# Fitting an antibody to the helix and strand of a DUF3107 protein

The surface this antibody covered had three parts: a short helix, the glycine-rich loop that followed it, and the edge of a valine-rich strand. They belonged to a DUF3107 domain-containing protein from Actinomycetota.

The target sequence: MRREVSIGFSGGQVLSARMDEDALRTLTGALGGQGWHEVTLEDGAVRLRLDEVVYVRVDASAHRVGFG

The starting antibody Fv: VH: EVQLLESGGGLVQPGGSLRLSCAASGFTFSDRAMSWVRQAPGKGLEWVSSISGGGIVLYYADSVKGRFTISRDNSKNTLYLQMNSLRAEDTAVYYCARGIRKKNGIFNGMDVWGQGTTVTVSS VL: QAVLTQPASLSASPGASASLTCTLRSGFNVGDFNIYWYQQKPGSPPQYLLRYYSDSNKQQGSGVPSRFSGSKDASANAGILLISGLQSEDEADYYCMILDLIATVFGGGTKLTVL

Here is the predicted structure of the unmutated complex.
């Protein structure tokens, strides 16, 4: 249940990471609010400001690998 | 005054195509995510598609993915929905709607809705 | 995928209160979501009422009377729209909505009748 995620910020910076779907739901469910929000990534954690997030882009739920 | 005005609806046969437009005024169009939401006769609201203010993030409901294309022209303050391979179940009033906040793009609710334009898919 | 369930209809008397529920499917936690509420009168587009995440993180729609308020019932896994001091103009369809990952999800709507 890992997803490829890009989080865009008002300054134009983009954070790209892999996230568990449950962690991603806590982020997307809280979008529209303000303040600090901690997000668990596959390779760490980040605190971001919800009011500075301008989009969250989510790829397909499974990795594309060379197996069909 | 913030206004959204849909157009381009009509009667079309199954398999046909239509292009909906939504003219926006009274706000900085490029600052806001935009959505299409439809409502079949006597039914509830169904989200169709959303696009970020810059036009680079696009999402579709599973029911329309591959058949519908959302786009926007920020120089003309206009949102579009290209609908191809139309089916009877696409029959609905189609609303365009503006995202509530300038930030948090397509992952916000919607605050201003247009009047709607009616699409009827029937043989 | 998240699903929001609303009762199809609800009736209440003028001056009373109506409590409209928006129940989130098992396996999802209502505490994780902004709950957006919309009012729709016959022949008109929906109108934004409010968003509720928590008491410290909520938003009233522009011009929406304070007698409209949001809350959550964690034990029922539901968002709640409370309309106090019911007036005849409150008769309408009411929809809840969440953002689940990339998808906007609406409830089926509740028709509120003010008798």
């Amino acid at each position: 249940m890992r997803r490829e995620v890009s989080i865009g910020f008002s300054g134009g910076q983009v954070l790209s990471a892999r996230m568990d779907e449950d962690a991603l739901r806590t982020l997307t469910g809280a979008l529209g609010g303000q303040g600090w929000h901690e997000v668990t990534l596959e390779d760490g954690a980040v605190r971001l400001r919800l009011d500075e997030v301008v989009y969250v882009r989510v790829d397909a739920s499974a990795h594309r690998v060379g197996f069909g | 005054e913030v206004q959204l005005l849909e157009s381009g609806g009509g009667l079309v046969q199954p398999g046909g195509s239509l292009r909906l437009s939504c003219a926006a005024s009274g706000f900085t169009f490029s600052d806001r995510a935009m959505s299409w939401v439809r409502q079949a006769p006597g039914k509830g609201l169904e989200w169709v598609s959303s696009i970020s203010g810059g036009g680079i993030v696009l999402y579709y409901a599973d029911s329309v993915k591959g058949r519908f294309t959302i786009s926007r022209d920020n120089s003309k303050n206009t949102l579009y929905l290209q609908m191809n391979s139309l089916r009877a179940e696409d029959t609905a009033v189609y609303y365009c709607a503006r995202g509530i906040r300038k930030k948090n793009g397509i992952f916000n609710g919607m605050d201003v809705w247009g009047q709607g334009t009616t699409v009827t898919v029937s043989s | 995928q998240a699903v929001l369930t609303q009762p199809a209809s609800l009736s209440a008397s003028p001056g009373a209160s109506a409590s409209l529920t928006c129940t989130l499917r098992s396996g999802f936690n209502v505490g994780d979501f902004n709950i957006y509420w919309y009012q729709q009168k016959p022949g008109s587009p929906p109108q934004y009422l409010l968003r509720y995440y928590s008491d410290s993180n909520k938003q009233q729609g522009s011009g929406v009377p304070s007698r409209f308020s949001g809350s959550k019932d964690a034990s029922a896994n539901a968002g709640i729209l409370l309309i106090s001091g019911l007036q005849s103009e409150d008769e309408a369809d009411y929809y809840c909505m969440i953002l689940d990952l990339i998808a906007t999800v609406f409830g089926g709507g509740t028709k509120l009748t003010v008798l």

HC and LC mark the antibody's heavy and light chains, each numbered sequentially, and residues without a chain label are the target's. However plausible they seem, all the structures and binding effects here were computed, and none was measured.

## 1. HC Ile100Arg

We begin in CDR-H3, where HC Ile100 had no lasting contact with the target. Changing it to arginine gave a better predicted binder. The longer side chain hydrogen-bonded to the backbone of Gly32, probably helped by how exposed a glycine's backbone is. This mutation was carried forward.

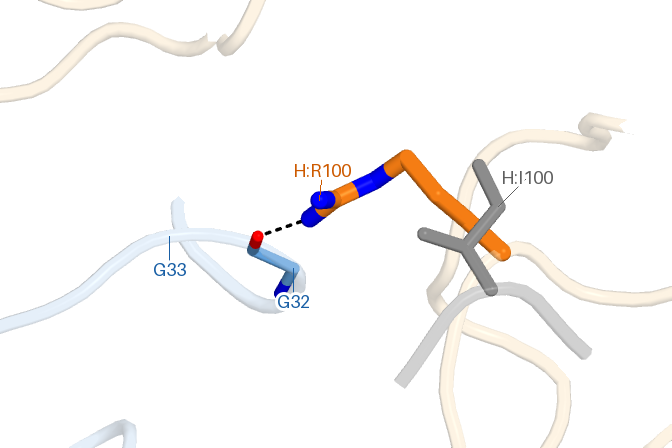
HC Ile100Arg, with the old side chain in gray, the new one in orange, and target Gly32 and Gly33 in blue. Dashes in these pictures mark polar contacts in a single prediction; the text goes by what most predictions agree on, which may be fewer bonds.

## 2. HC Phe107Asn

HC Phe107 lay against Thr28, Leu31 and Val56 and shared a backbone hydrogen bond with Gly32. With asparagine there, the design was neither a better nor a poorer predicted binder, and was set aside. Asparagine held no steady contact, and two polar links elsewhere disappeared, so the ring apparently contributed less than its packing suggested.

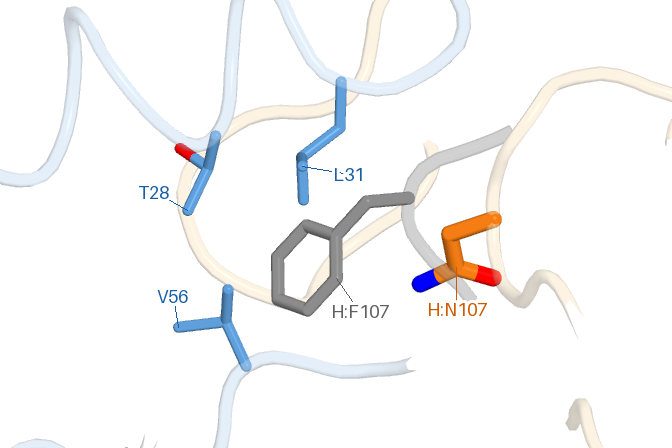
HC Phe107Asn beside target Thr28, Leu31 and Val56.

## 3. HC Asn104Gly

HC Asn104 touched Leu31 and hydrogen-bonded to the backbone at Gly32, Leu50, Val53 and Val54. Glycine made this a poorer predicted binder than the best design so far. It only grazed Val54, and the salt bridge from HC Lys103 to Glu52 was lost. Removing the side chain probably loosened the loop.

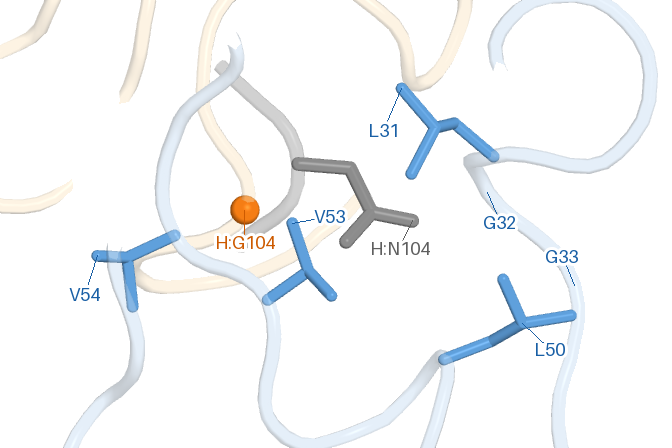
HC Asn104Gly among target Leu31, Gly32, Leu50, Val53 and Val54.

## 4. LC Phe28Tyr/Phe33Thr

Over in CDR-L1, both phenylalanines rested on target Arg25, and LC Phe33 also covered Gly29. Their replacement produced a poorer predicted binder. Tyrosine stayed on Arg25, while threonine left it and hydrogen-bonded to the Gly29 backbone. Heavy-chain bonds to Val54 and Val58 also vanished, which may have mattered, but neither mutation could be blamed alone.

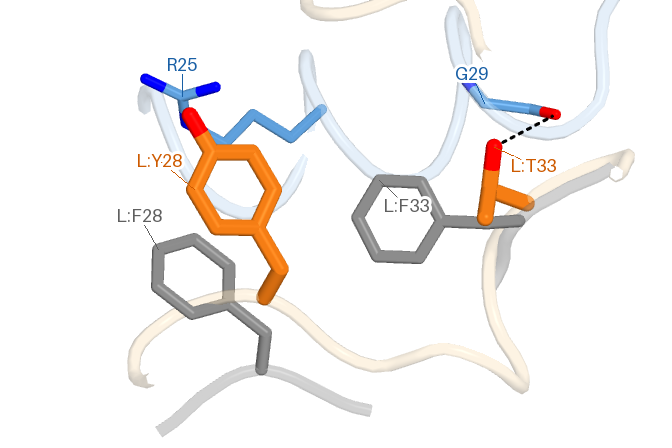
LC Phe28Tyr/Phe33Thr with target Arg25 and Gly29.

## 5. HC Arg100Phe / LC Leu101Gly

HC Arg100 held the Gly32 backbone, while LC Leu101 sat on helix residues Glu21, Leu24 and Arg25, its backbone bonded to Thr28. Mutating both gave a far poorer predicted binder. No reliable arrangement of the complex emerged, so losing both a hydrogen bond and helix packing is only a plausible explanation.

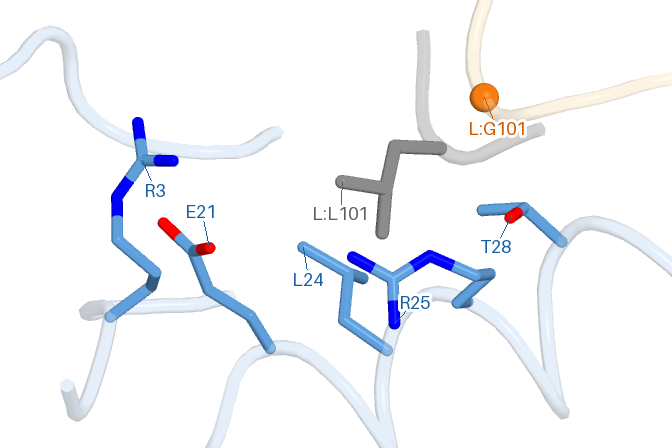
LC Leu101Gly facing target Glu21, Leu24, Arg25 and Thr28.

## 6. LC Asp32Ser/Leu101His

Here histidine replaced that same helix-bound leucine, and serine replaced LC Asp32, which brushed Thr26, Gly29 and Ala30. The result was a much poorer predicted binder. Yet histidine kept leucine's contacts and added a hydrogen bond to Glu21, and serine met Thr26. Elsewhere, contacts with Leu50 and Arg25 slipped. A polar ring may have suited Leu24 badly, though the contacts hardly explained so large a drop.

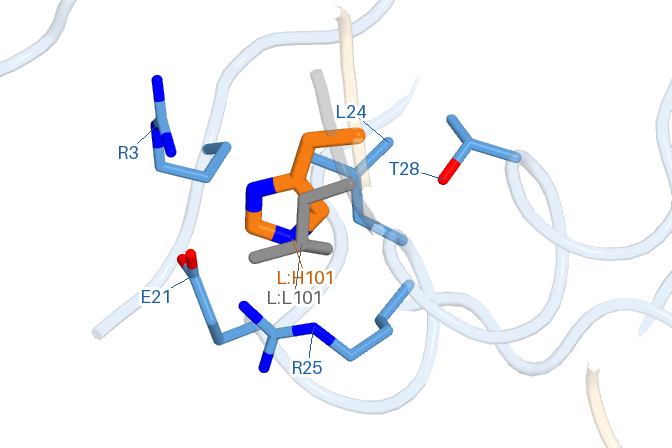
LC Leu101His facing target Glu21, Leu24, Arg25 and Thr28.

## 7. HC Asn104Leu / LC Phe28Leu

Leucines replaced HC Asn104, with its bonds to the target's loop and strand, and LC Phe28, which leaned on Arg25. This was about as good a predicted binder as the best design so far, which stayed in place. HC Leu104 nestled against Leu31 and Val53, and LC Leu28 kept Arg25. That packing, with new bonds from HC Arg101 to the Leu50 and Val53 backbones, perhaps offset the lost polar contacts.

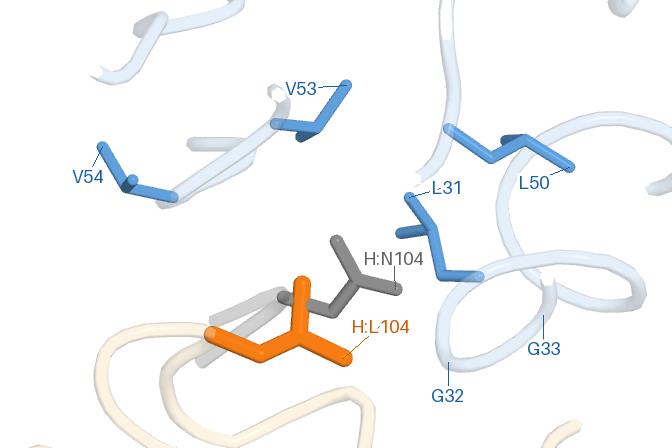
HC Asn104Leu near target Leu31, Val53 and Val54.

## 8. HC Asn104Phe / LC Asn34Ile

This design changed two backbone-binding asparagines: HC Asn104 again, and LC Asn34, which bonded to Gly29, Ala30 and Leu31. It was a far poorer predicted binder, and could not be placed on the target with confidence. Neither new side chain could form hydrogen bonds, and the ring may have been too bulky, but their effects were not separable.

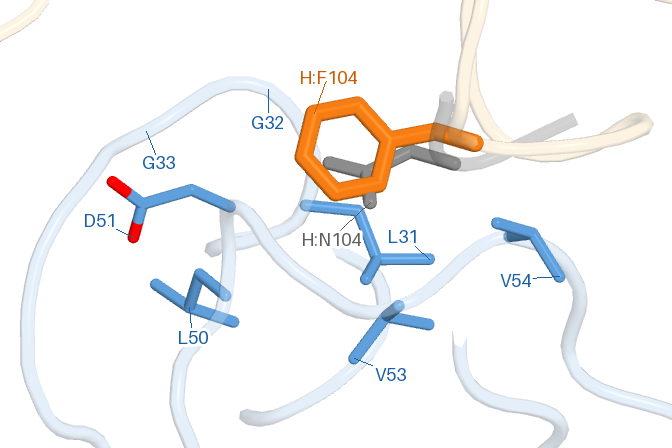
HC Asn104Phe near target Leu31, Gly32, Leu50, Val53 and Val54.

## 9. HC Phe107Gly / LC Leu101Ile

Next, glycine removed the HC Phe107 ring from Thr28, Leu31 and Val56, while isoleucine replaced LC Leu101 on the helix. Together they made a better predicted binder, and both were kept. Isoleucine preserved leucine's contacts, and glycine merely skimmed Gly32. LC Leu99 now reached Thr28 and HC Ile56 reached Tyr55, although some loop contacts were lost. The interface may have resettled, with neither mutation earning sole credit.

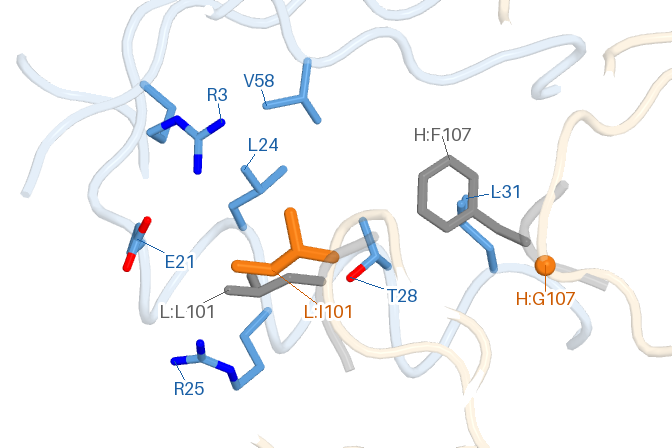
HC Phe107Gly / LC Leu101Ile with target Glu21, Leu24, Arg25, Thr28 and Leu31.

## 10. HC Asn104Leu / LC Phe28Leu

The two leucines returned in a changed setting: LC Phe28 still lay on Arg25, but HC Asn104 now scarcely reached Val54. This time they yielded a better predicted binder, which became the best design so far. HC Leu104 pressed against Val53 and Val54, LC Leu28 retained Arg25, and HC Arg101 engaged Asp51 and the Val53 backbone. The gain came despite some lost contacts and LC Arg25 nearing the like-charged target Arg25. Probably the asparagine had little left to lose, so nonpolar packing paid off.

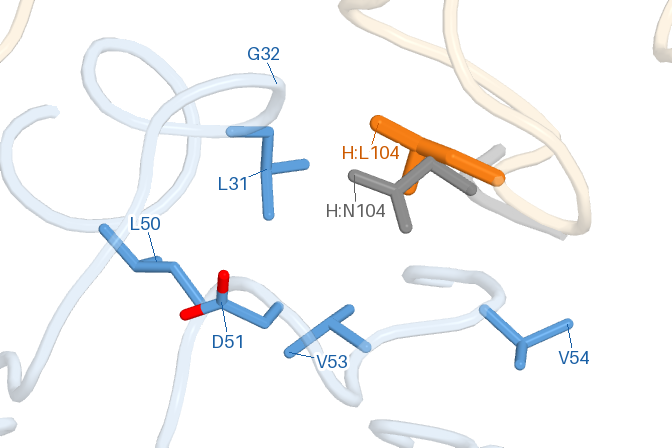
HC Asn104Leu beside target Asp51, Val53 and Val54.

## 11. HC Gly107Leu

HC Gly107 made only glancing contact with Leu31 and Gly32. Filling that space with leucine led to a poorer predicted binder. It recovered the packing on Thr28, Leu31 and Val56, but HC Leu104 came off Val54, suggesting that bulk here disturbed the loop's fit along the strand.

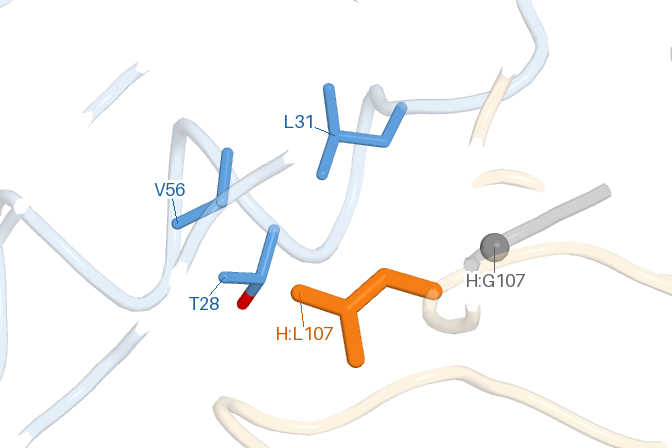
HC Gly107Leu beside target Thr28, Leu31 and Val56.

## 12. HC Gly107Phe / LC Asn29Ser

The same lightly engaged glycine reverted to phenylalanine, and LC Asn29, without a stable target partner, became serine. A poorer predicted binder resulted. Serine found no partner either, while the ring regained its original packing. HC Leu104 again lost Val54, and CDR-H2 lost contacts with Tyr55 and Val56, consistent with crowding at HC position 107.

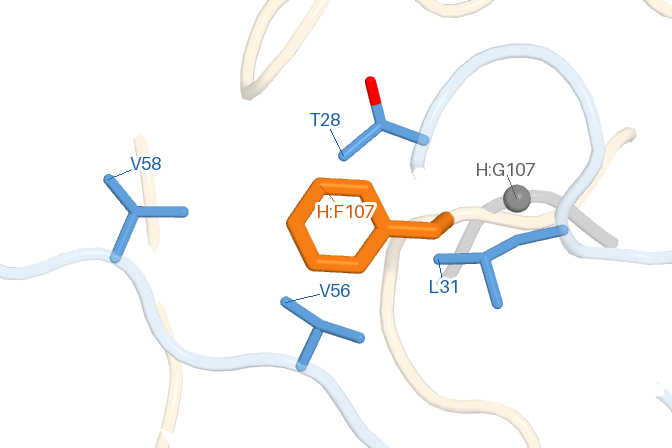
HC Gly107Phe with target Thr28, Leu31, Val56 and Val58.

## 13. HC Leu104Trp / LC Ile101Ser

HC Leu104 covered Val53 and Val54, and LC Ile101 covered Glu21, Leu24 and Arg25. Enlarging the first and shrinking the second gave a much poorer predicted binder. Tryptophan hardly met Val54, and serine kept only the backbone bond to Thr28. Losing both nonpolar patches was the likely cause.

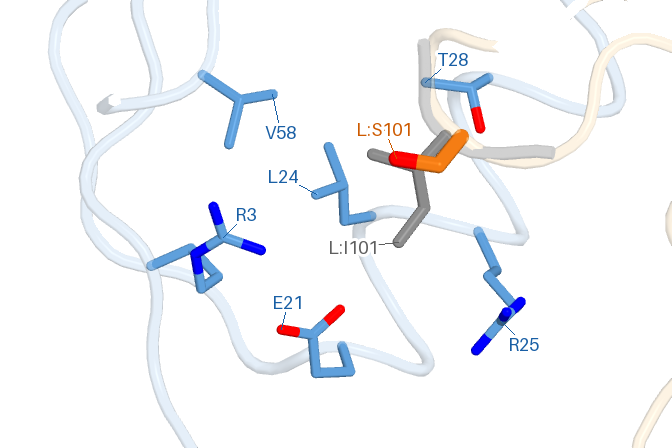
LC Ile101Ser opposite target Glu21, Leu24, Arg25 and Thr28.

## 14. HC Lys103Ser

HC Lys103, once paired with Glu52, by now only brushed Val54. Serine left the design a comparable predicted binder and was not adopted. It made the same faint contact, so the charge seemed dispensable in this setting.

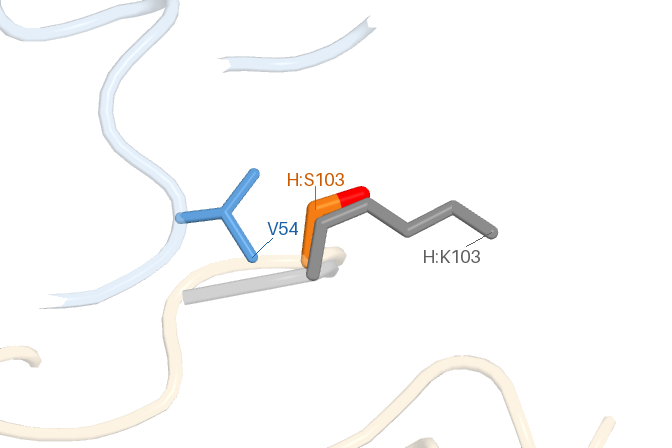
HC Lys103Ser near target Val54.

## 15. LC Ile101Asn

Asparagine replaced LC Ile101 where it lay across Glu21, Leu24 and Arg25. This single mutation made a far poorer predicted binder. Contact with Leu24 and the backbone bond to Thr28 survived, but the other packing went. Since the two side chains are similar in size, polarity was probably the problem.

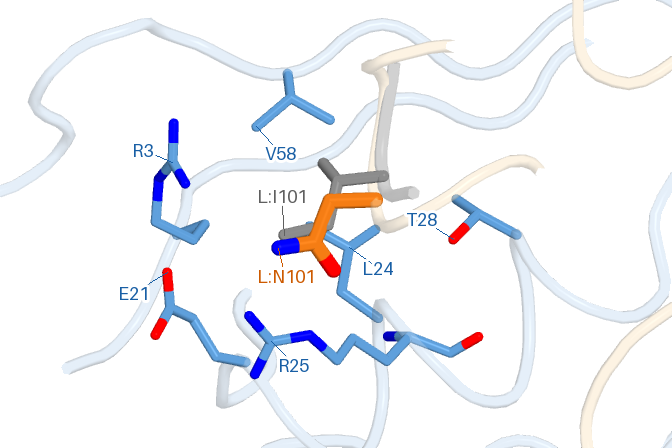
LC Ile101Asn opposite target Glu21, Leu24, Arg25 and Thr28.

## What the target asked of a binder

The overall best was design 10, carrying HC Ile100Arg/Asn104Leu/Phe107Gly and LC Phe28Leu/Leu101Ile. It was a far better predicted binder than the starting antibody, with an interface modelled at moderate confidence.

Its sequence: VH: EVQLLESGGGLVQPGGSLRLSCAASGFTFSDRAMSWVRQAPGKGLEWVSSISGGGIVLYYADSVKGRFTISRDNSKNTLYLQMNSLRAEDTAVYYCARGRRKKLGIGNGMDVWGQGTTVTVSS VL: QAVLTQPASLSASPGASASLTCTLRSGLNVGDFNIYWYQQKPGSPPQYLLRYYSDSNKQQGSGVPSRFSGSKDASANAGILLISGLQSEDEADYYCMILDIIATVFGGGTKLTVL

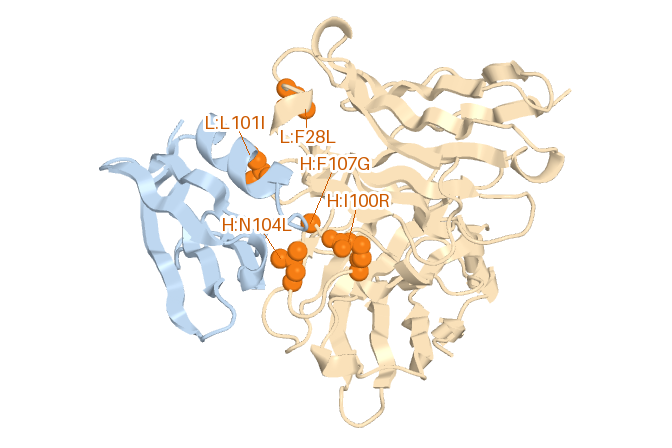
The final complex, with the target in pale blue, the binder in pale orange, and side chains that differ from the start as orange spheres.

So what should we take away? On the helix, the predictions favored isoleucine or leucine at LC position 101, where a branched hydrocarbon could cover Leu24 and the carbon stems of Glu21 and Arg25. Every design with glycine or a polar residue there fared far worse, although only asparagine was tested alone.

At the glycine-rich loop, they favored hydrogen-bond donors that reached the backbone: HC Arg100 and probably LC Asn34. Along the strand, where HC Gly105 and HC Arg101 bonded to the backbone, they favored leucine at HC position 104 together with glycine at HC position 107. Once that pairing was in place, they argued against refilling HC position 107 with a bulky residue. Less certainly, because those mutations came in pairs, they also argued against large aromatic rings at HC position 104.